# Reading an Antibody Interface on a Cyclophilin-like Domain, Swap by Swap

The target is a cyclophilin-like domain-containing protein, and the binder is an antibody Fv with one heavy-chain and one light-chain variable domain. Structures and outcomes alike are computed, not measured: "better" and "worse" here reflect predicted interface scores, and whether any of these designs binds in reality is unknown. Residues are numbered sequentially along each chain.

Target sequence: MTTREIKNGTKINMHFGSTVIPGILNDSEPARELISRLPFTIHASRYEFDVCGVMEKPLSFTDEDLIPGWKNGDIDFTTRGDYFTILFDNEENCYGEFVNLGVIDCEPSTMDSLNGSFDILIELA

Starting design: VH: EVQLVESGGGLVQPGGSLRLSCAASGFTVSNYNMHWVRQAPGKGLEWVGALHSNGKTFYNSNLKSRFTISRDTSKNTVYLQMNSLRAEDTAVYYCARLTPDVIGRILDYWGQGTLVTVSS VL: DIQMTQSPSSLSASVGDRVTITCRASESIDFSLSWYQQKPGKAPKLLIYNIDFLHSGVPSRFSGSGSGTDFTLTISSLQPEDFATYYCKQSNYNSHTFGQGTKVEIK

Co-folded model of the target and the binder:
Amino acid sequence: MTTREIKNGTKINMHFGSTVIPGILNDSEPARELISRLPFTIHASRYEFDVCGVMEKPLSFTDEDLIPGWKNGDIDFTTRGDYFTILFDNEENCYGEFVNLGVIDCEPSTMDSLNGSFDILIELA
Amino acid sequence: EVQLVESGGGLVQPGGSLRLSCAASGFTVSNYNMHWVRQAPGKGLEWVGALHSNGKTFYNSNLKSRFTISRDTSKNTVYLQMNSLRAEDTAVYYCARLTPDVIGRILDYWGQGTLVTVSS
Amino acid sequence: DIQMTQSPSSLSASVGDRVTITCRASESIDFSLSWYQQKPGKAPKLLIYNIDFLHSGVPSRFSGSGSGTDFTLTISSLQPEDFATYYCKQSNYNSHTFGQGTKVEIK
């Protein structure tokens, strides 16, 4: 399986209770803004295709930052509700526009074991 | 054009079995999370269960042991197998598609329903 | 499963009235709450998702609000086509739960 490729990214760890999901953030302006906030905690819940939570302070972005749909493994900011989301399923038939911040650095299927709600600590690796 | 057409409803005796079909057109059923929702006459909506695109199934806990959701991708059809039917299972049964959009996914496309009557 | 309780079970209102329907969850939910409208003999139709986002084609007189366990659907000026039954629904990965419904009738 293939996730989005990132050159010279910033490595992070996302703590879902005792489960640690590694990630790589890209160098876009929205991603750099997120990096400047690390470490922080976000409350998020498992849904059909993603784990997602509301960002209290939205990220800034331009039209150039928007991509159509997602690839499985994407770490995105969604402009429809100011959500931080990790999308790991259904890339072949997905909708919407997203600001891609990075990708998880593991198999997207790893996310399928996460159920319920989490206070996710996100920090530099 | 997305369409969902339920069939297979009818009169059945208590303790009997029935399989409902949901024929889909305008999309490939295995790419979506498909849901069953029922409504007893004069009552509210009750979620029955779902078959996710990845093949996992989830059910209303009160119905889990008696109902099974499956699909046949070659016929682009989702099924609801109902066993050990009881009078309280009398309802219109809808199938619905979960829209593959951002979080808070919605049941945007619904069939018109098929009536199941469980009566002696 | 999370329980969803709607209030009132029914109400009578006139065209032009402001209508408020509430929905209470048995435990806190994040934002995956939607509202559906159903008319007799028809399948339900989505009105609002993620608490306060209007589905495409839904008139602006519909609005949603709330957080935690308490959520509200508001119709700012009731129209003849709005006489229907309204359902809230929560969803998560494992299950979906509808409220019992609120019937809005002509006075």

## The site

The target offers a face of strands and loops, with Asp112 contributed by a helix. It mixes charge with flat, greasy surface. Glu48, Asp50, Asp89 and Asp112 are acidic; Arg46 and Arg80 are basic; Tyr47, Phe49, Tyr83, Tyr95 and Phe98 are aromatic.

In the starting model, heavy-chain Lys56, Asp101 and Arg105 form salt bridges with target Asp112, Arg80 and Asp50. Heavy-chain Ile103 and light-chain Phe31 fill the area around Tyr47, Cys52 and Tyr83, while light-chain Tyr93 lies across Arg46, Tyr47 and Glu48. This design is the first reference, and each variant is compared with the reference of its moment.

## Heavy-chain Asn31 to Glu, light-chain Asn92 to Asp, light-chain Tyr93 to Arg

This variant puts glutamate in place of heavy-chain Asn31, which packs against target Asn93; aspartate in place of light-chain Asn92, which grazes Arg46 and Glu48; and arginine in place of light-chain Tyr93, which hydrogen-bonds to Arg46 and Asp112. It is inferior by the score, and the reference stands. The model gives no trustworthy placement for the new side chains. One plausible cost is arginine's positive charge where Tyr93 had met Arg46, but the three swaps cannot be separated.

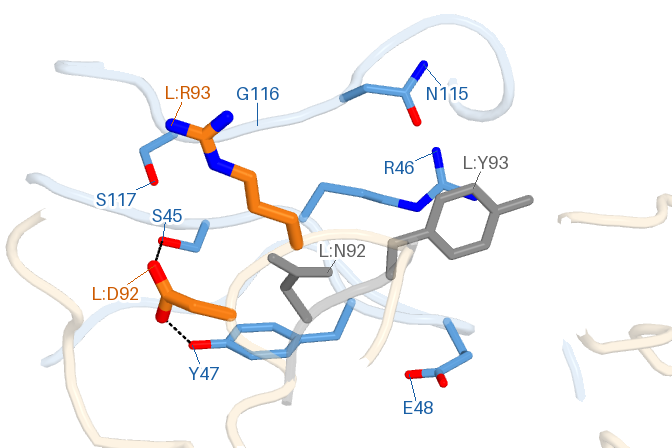
Arginine in place of light-chain Tyr93 and aspartate in place of light-chain Asn92, with old side chains gray, new ones orange and target residues, including Arg46, Tyr47 and Glu48, blue. Each close-up shows one of several predicted models, with close polar atoms joined by dashes; some don't hold up in repeat predictions, and the text doesn't count them.

## Heavy-chain Ser53 to Trp, light-chain Phe31 to Pro, light-chain Asn50 to Val

Here tryptophan replaces heavy-chain Ser53, a small residue at the edge of target Asn90. Proline replaces light-chain Phe31, which packs on Tyr47, Cys52, Val54 and Tyr83, and valine replaces light-chain Asn50, which hydrogen-bonds to Tyr83. The variant falls far behind in the prediction, so the reference is kept. No reliable pose emerges. Proline lacks Phe31's aromatic ring and valine cannot make Asn50's side-chain hydrogen bond, so either loss may contribute.

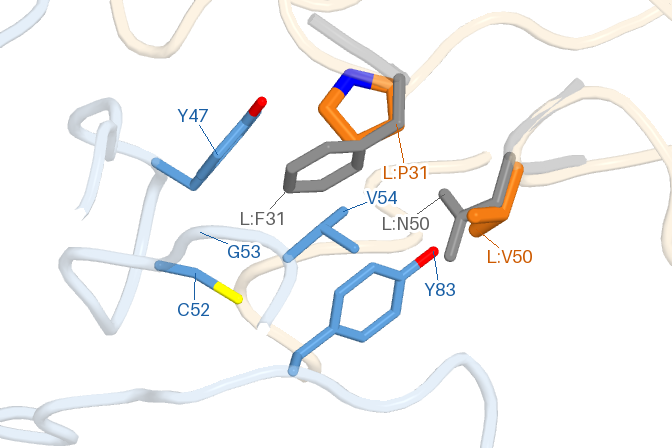
Proline in place of light-chain Phe31 and valine in place of light-chain Asn50, laid onto the earlier design's pose near target Tyr47, Cys52 and Tyr83.

## Heavy-chain Asp101 to Phe

A single swap: phenylalanine in place of heavy-chain Asp101, whose carboxylate pairs with target Arg80 while the residue packs on Tyr95. Predicted affinity is much lower, and Asp101 stays. The new contacts cannot be read with confidence, but phenylalanine has no charge to offer Arg80, which probably accounts for at least part of the drop.

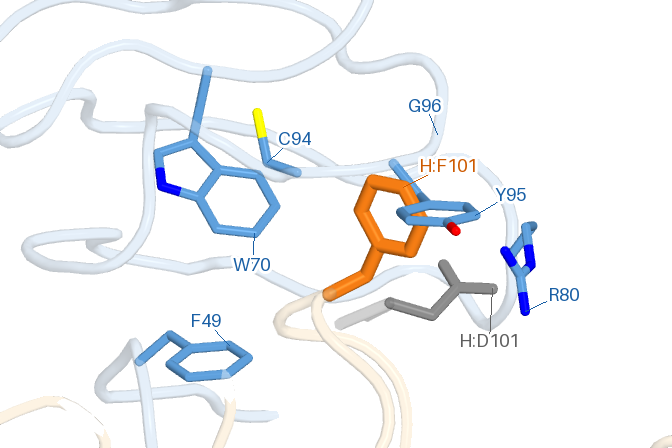
Phenylalanine in place of heavy-chain Asp101, laid onto the earlier design's pose near target Arg80 and Tyr95.

## Light-chain Asn94 to Ser

Serine takes the place of light-chain Asn94, which only grazes target Asn115. The variant is superior by the score and becomes the new reference. Serine itself makes no steady contact with the target; the one gain is elsewhere, a hydrogen bond from the backbone of heavy-chain Asn31 to Asn93. The contacts do not really explain the improvement.

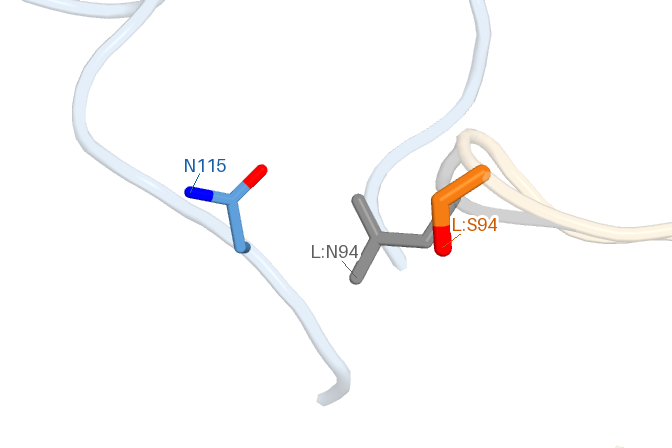
Serine in place of light-chain Asn94, near target Asn115.

## Heavy-chain Arg105 to Tyr

Tyrosine goes in for heavy-chain Arg105, which packs on target Tyr47 and forms a salt bridge with Asp50. By the score this is far inferior, and the reference keeps its arginine. The pose is too uncertain to show what tyrosine touches. The likely cost is the lost positive charge opposite Asp50.

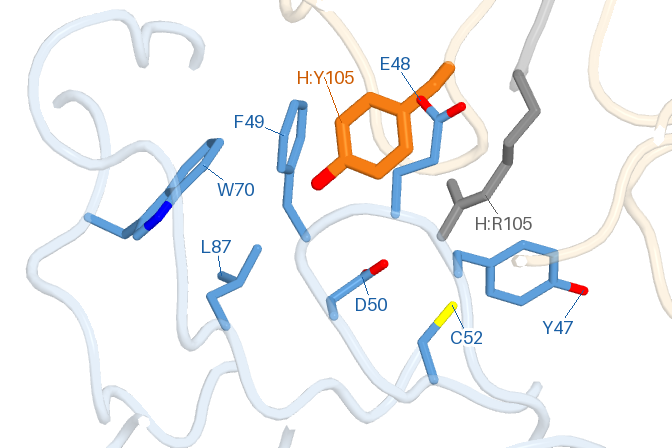
Tyrosine in place of heavy-chain Arg105, near target Tyr47, Phe49 and Asp50.

## Heavy-chain Tyr32 to Asn

Heavy-chain Tyr32 now sits only lightly against target Asn93, and this variant puts asparagine there. The prediction barely distinguishes the two designs, and the reference is unchanged. Asparagine has no steady contact of its own, though the backbone of heavy-chain Pro100 gains a hydrogen bond to Asn90. A residue that contributes little contact is presumably cheap to replace.

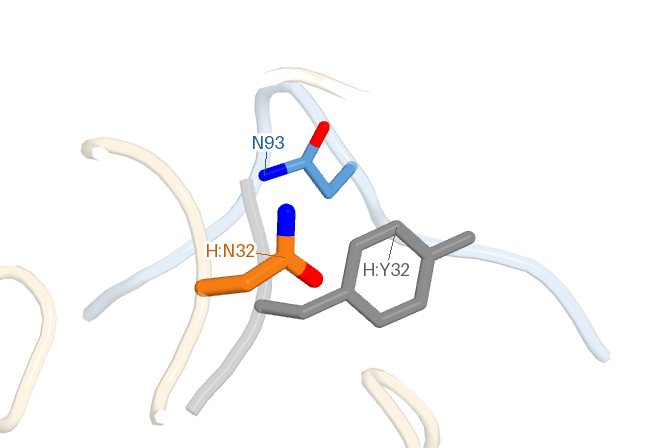
Asparagine in place of heavy-chain Tyr32, near target Asn93.

## Light-chain Ser32 to Gly

Glycine replaces light-chain Ser32, a small residue packed on target Tyr47. The variant comes out behind in the prediction and is not carried forward. Glycine scarcely reaches Tyr47, and a new hydrogen bond from light-chain Tyr49 to Arg80 does not make up the difference. Even serine's short side chain seems to provide useful contact here.

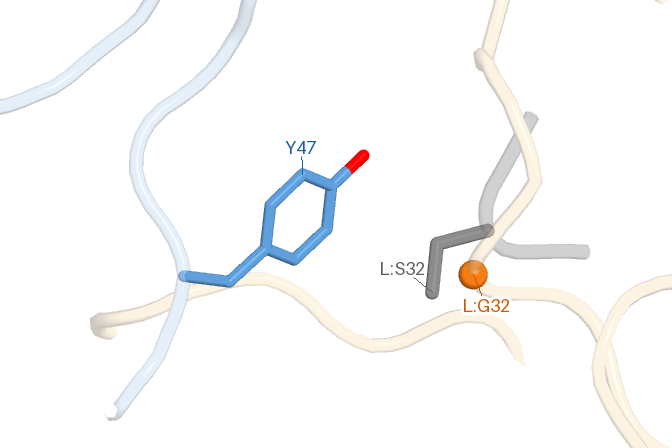
Glycine in place of light-chain Ser32, near target Tyr47.

## Heavy-chain Lys56 to His

Histidine stands in for heavy-chain Lys56, the partner of target Asp112 in a salt bridge. Predicted affinity drops sharply, and lysine remains in the reference. Histidine only brushes Asp112, and light-chain Asp30 loses its hydrogen bond to His43, while light-chain Tyr49 gains one to Arg80. Histidine is shorter and mostly uncharged at neutral pH, so it is likely a poorer match for this acid.

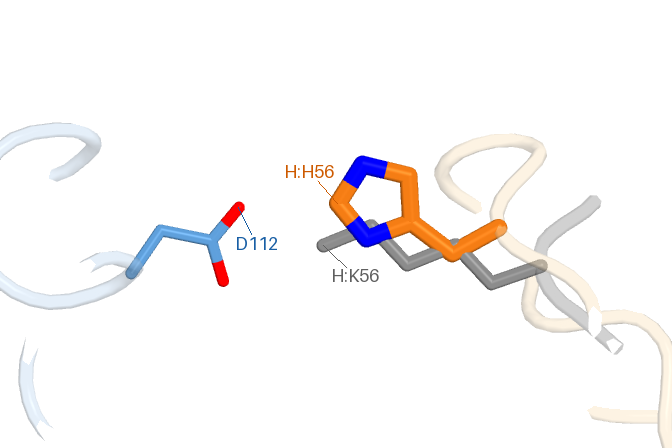
Histidine in place of heavy-chain Lys56, near target Asp112.

## Heavy-chain Leu98 to Trp, heavy-chain Arg105 to Asn, light-chain Ser91 to Gly

Three swaps arrive together: tryptophan for heavy-chain Leu98, which packs on target Glu48; asparagine for heavy-chain Arg105, the partner of Asp50; and glycine for light-chain Ser91, which lightly touches Tyr47. The result is inferior by the score, leaving the reference in place. The pose shifts. Tryptophan and glycine find no steady contact, and asparagine only skims Tyr47. Heavy-chain Asn33 gains a hydrogen bond to Glu48, but heavy-chain Asp101 no longer packs on Tyr95. Losing the charge pair with Asp50 probably hurts, though the other swaps may share the blame.

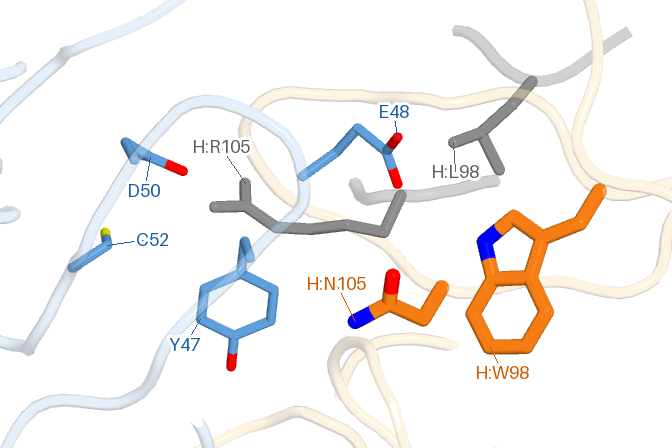
Asparagine in place of heavy-chain Arg105 and tryptophan in place of heavy-chain Leu98, near target Tyr47, Glu48 and Asp50.

## Heavy-chain Tyr32 to Leu, heavy-chain Arg105 to His, light-chain Asn50 to Met

Leucine replaces heavy-chain Tyr32, at the margin of target Asn93; histidine replaces heavy-chain Arg105, paired with Asp50; and methionine replaces light-chain Asn50, hydrogen-bonded to Tyr83. The variant trails the reference by a wide margin in the prediction and is dropped. With no dependable pose, the new contacts stay unknown. Weaker charge pairing at Asp50 and a lost polar group near Tyr83 are both reasonable suspects.

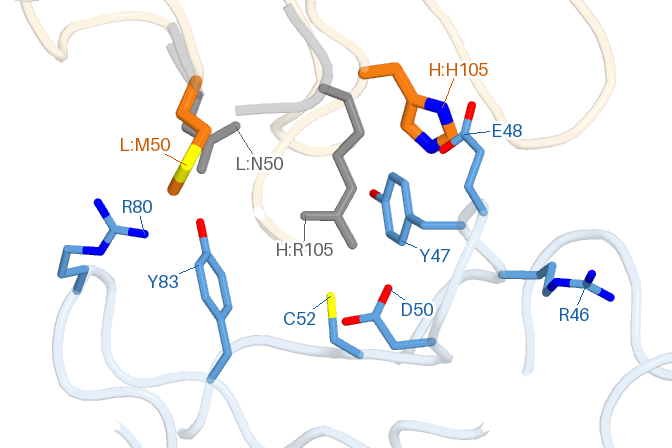
Histidine in place of heavy-chain Arg105 and methionine in place of light-chain Asn50, near target Asp50 and Tyr83.

## Heavy-chain His52 to Arg, heavy-chain Arg105 to Tyr, light-chain Ser94 to Asn

This variant places arginine at heavy-chain His52, which just touches target Glu48. It revisits tyrosine for heavy-chain Arg105, which holds Asp50 and packs on Tyr47, and returns light-chain Ser94, which has no steady contact, to asparagine. It is far superior by the score and becomes the reference.

Arg52 forms salt bridges with Asp89 and Asp112, despite lying near the like-charged Arg46. The side chain of Tyr105 hydrogen-bonds to Asp50 and to the backbone of Phe49 and Asp50, and packs on Tyr47, Glu48 and Phe49. Asn94 merely grazes Asn115. Heavy-chain Asn33 and His35 now hydrogen-bond to Glu48, and heavy-chain Ser53 to Asn90. Since tyrosine at 105 fared badly alone, the gain seems to depend on its companions, with Arg52's new charge pairs a likely contributor.

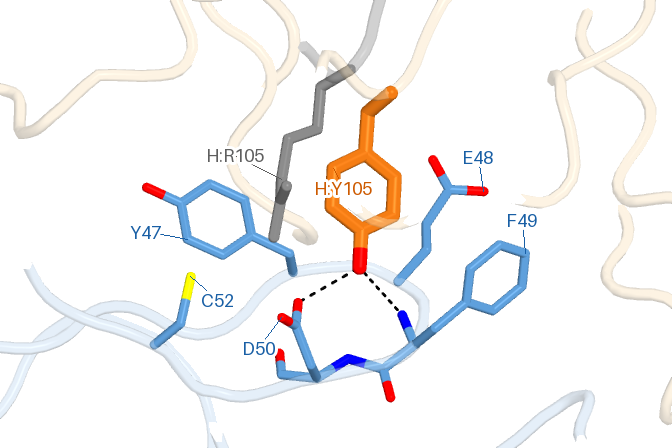
Tyrosine in place of heavy-chain Arg105, near target Tyr47, Glu48, Phe49 and Asp50.

## Heavy-chain Ser53 to Gly, light-chain Asp30 to Asn, light-chain Tyr93 to Lys

Glycine replaces heavy-chain Ser53, now hydrogen-bonded to target Asn90. Asparagine replaces light-chain Asp30, hydrogen-bonded to Ser45, and lysine replaces light-chain Tyr93, which packs on Arg46, Tyr47, Glu48 and Asn115. The variant is far inferior by the score, so none of the three is kept. The binder settles into a different pose, where Gly53 grazes Val54, Asn30 grazes Glu97 and Lys93 grazes Arg80. Lysine lacks tyrosine's aromatic surface, one possible factor among three.

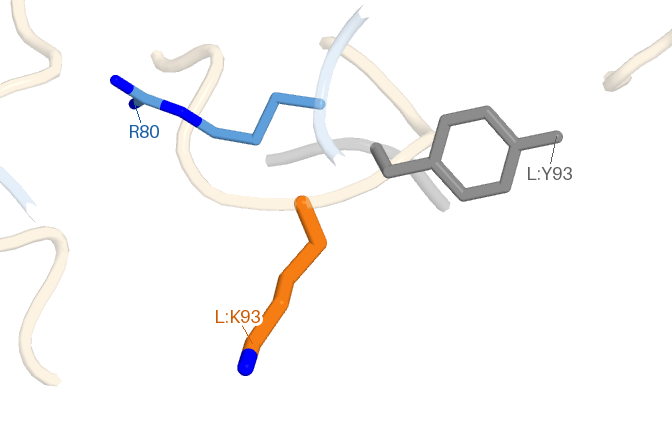
Lysine in place of light-chain Tyr93, with the old binder laid onto the new pose, near target Arg80.

## Light-chain Phe53 to Met, light-chain Asn92 to Leu, light-chain Tyr93 to Phe

Methionine replaces light-chain Phe53, packed on target Arg80; leucine replaces light-chain Asn92, which skims Ser45, Arg46 and Tyr47; and phenylalanine replaces light-chain Tyr93. Predicted affinity is essentially level, and the reference carries on unchanged. Met53 has no steady contact, while Leu92 packs on Ser45 and Tyr47. Phe93 keeps the backbone pairing with Arg46, adds a backbone hydrogen bond to Asn115 and packs on Gly116 and Ser117. Gains and losses may simply offset one another.

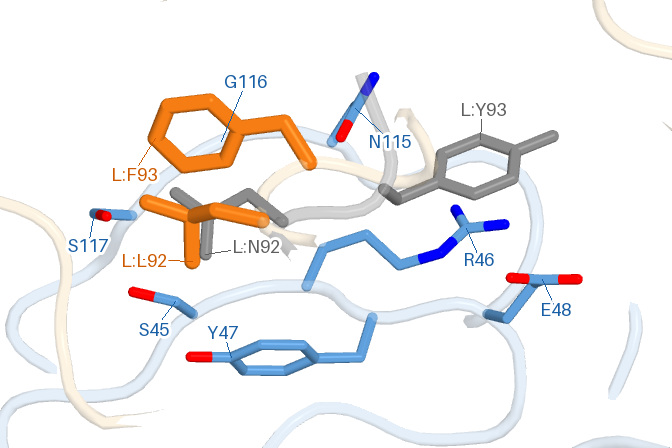
Phenylalanine in place of light-chain Tyr93 and leucine in place of light-chain Asn92, near target Ser45, Arg46, Tyr47 and Asn115.

## Light-chain Asn94 to Val

Valine takes over from light-chain Asn94, which lightly touches target Asn115. The variant comes out far behind in the prediction, and asparagine stays. Valine makes no steady contact, and heavy-chain Phe58 and Thr99 lose their packing on Glu48 and Tyr95. A greasy side chain may suit this polar spot poorly, yet so slight a contact does not explain so large a drop.

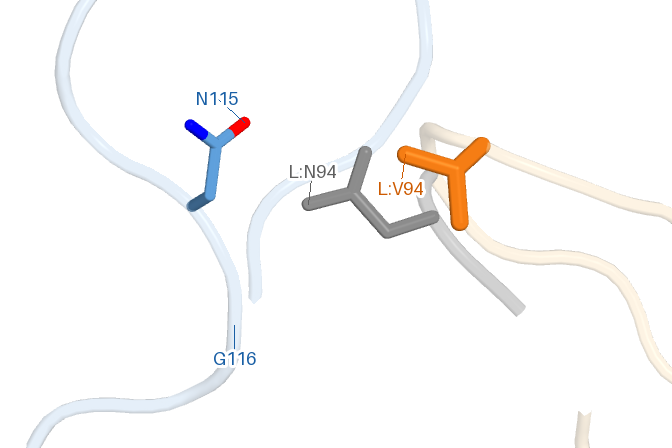
Valine in place of light-chain Asn94, near target Asn115 and Gly116.

## Heavy-chain Pro100 to Phe

Phenylalanine replaces heavy-chain Pro100, which packs on target Asn93 and Tyr95 and pairs backbone to backbone with Tyr95. Predicted affinity is far lower, and proline is retained. Phe100 packs on Phe49, Trp70 and Leu87, and its backbone still hydrogen-bonds to Tyr95. Around it, however, heavy-chain Ser53 loses its bond to Asn90, and heavy-chain Phe58 and Leu98 lose their packing on Glu48 and Phe49. The larger ring probably finds room at its neighbors' expense.

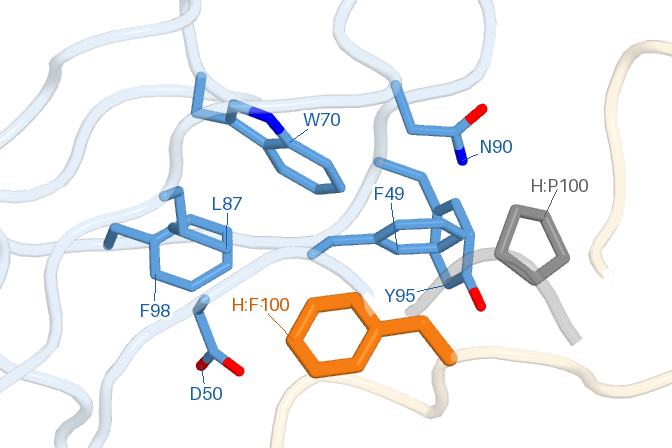
Phenylalanine in place of heavy-chain Pro100, near target Phe49, Trp70, Leu87 and Tyr95.

## Heavy-chain Ser53 to Tyr, heavy-chain Phe58 to His, heavy-chain Tyr105 to His

Tyrosine replaces heavy-chain Ser53, bonded to target Asn90; histidine replaces heavy-chain Phe58, packed on Glu48; and histidine also replaces heavy-chain Tyr105, which engages Tyr47, Glu48, Phe49 and Asp50. The variant is far inferior by the score, and the reference survives. Its pose is not reliable enough to interpret. Histidine's smaller ring may cover less surface than tyrosine's at 105, but the swaps remain entangled.

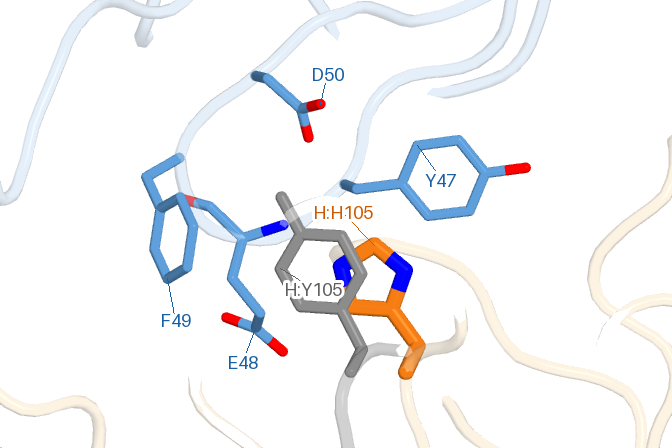
Histidine in place of heavy-chain Tyr105, near target Tyr47, Glu48, Phe49 and Asp50.

## The best design

The overall best is the variant with heavy-chain Arg52 and Tyr105 and light-chain Asn94. Because Asn94 is also the starting residue, the design differs from the start only at the two heavy-chain positions. It is far superior to the start by the score, and its predicted interface is confident.

Final design: VH: EVQLVESGGGLVQPGGSLRLSCAASGFTVSNYNMHWVRQAPGKGLEWVGALRSNGKTFYNSNLKSRFTISRDTSKNTVYLQMNSLRAEDTAVYYCARLTPDVIGYILDYWGQGTLVTVSS VL: DIQMTQSPSSLSASVGDRVTITCRASESIDFSLSWYQQKPGKAPKLLIYNIDFLHSGVPSRFSGSGSGTDFTLTISSLQPEDFATYYCKQSNYNSHTFGQGTKVEIK

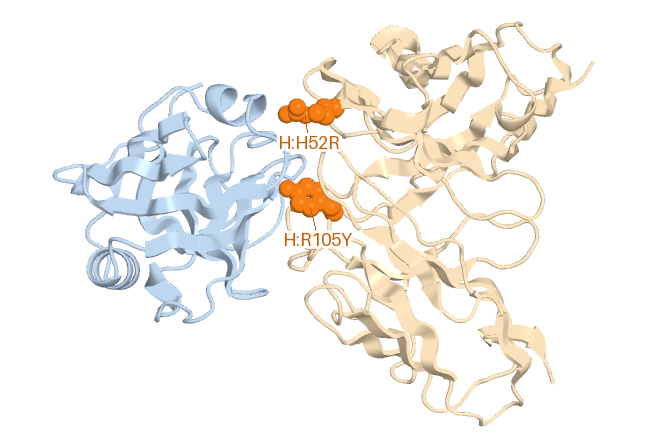
The whole final complex, with the target pale blue, the binder pale orange and the side chains that differ from the start shown as orange spheres.

## What this target wants from a binder

The predictions favor matching the target's charges. Heavy-chain Lys56 suits Asp112 and Asp101 suits Arg80; the single swaps tested at each cost a great deal. Arginine at heavy-chain 52 reaches Asp89 and Asp112 in the best design, though its own share of the gain is not isolated.

Heavy-chain 105 depends on context. Arginine serves the starting framework by pairing with Asp50, whereas tyrosine belongs to the winning combination but does badly alone. Asparagine and histidine appear only in losing combinations.

Compact residues are favored at heavy-chain Pro100 and light-chain Ser32: phenylalanine is too disruptive at the first, and glycine offers too little at the second. Heavy-chain Ser53 is best left alone, since glycine, tyrosine and tryptophan all occur in variants that fall far behind, always with other swaps. Light-chain 93 seems to prefer an aromatic: phenylalanine is tolerated in company, while lysine and arginine appear only in losing variants. Light-chain 94 accepts asparagine or serine but not valine.

Avoid, then, giving up a charge partner, forcing bulk beside Tyr95, or placing a greasy residue at light-chain 94. Heavy-chain Tyr32, by contrast, tolerates asparagine and looks like a freer position.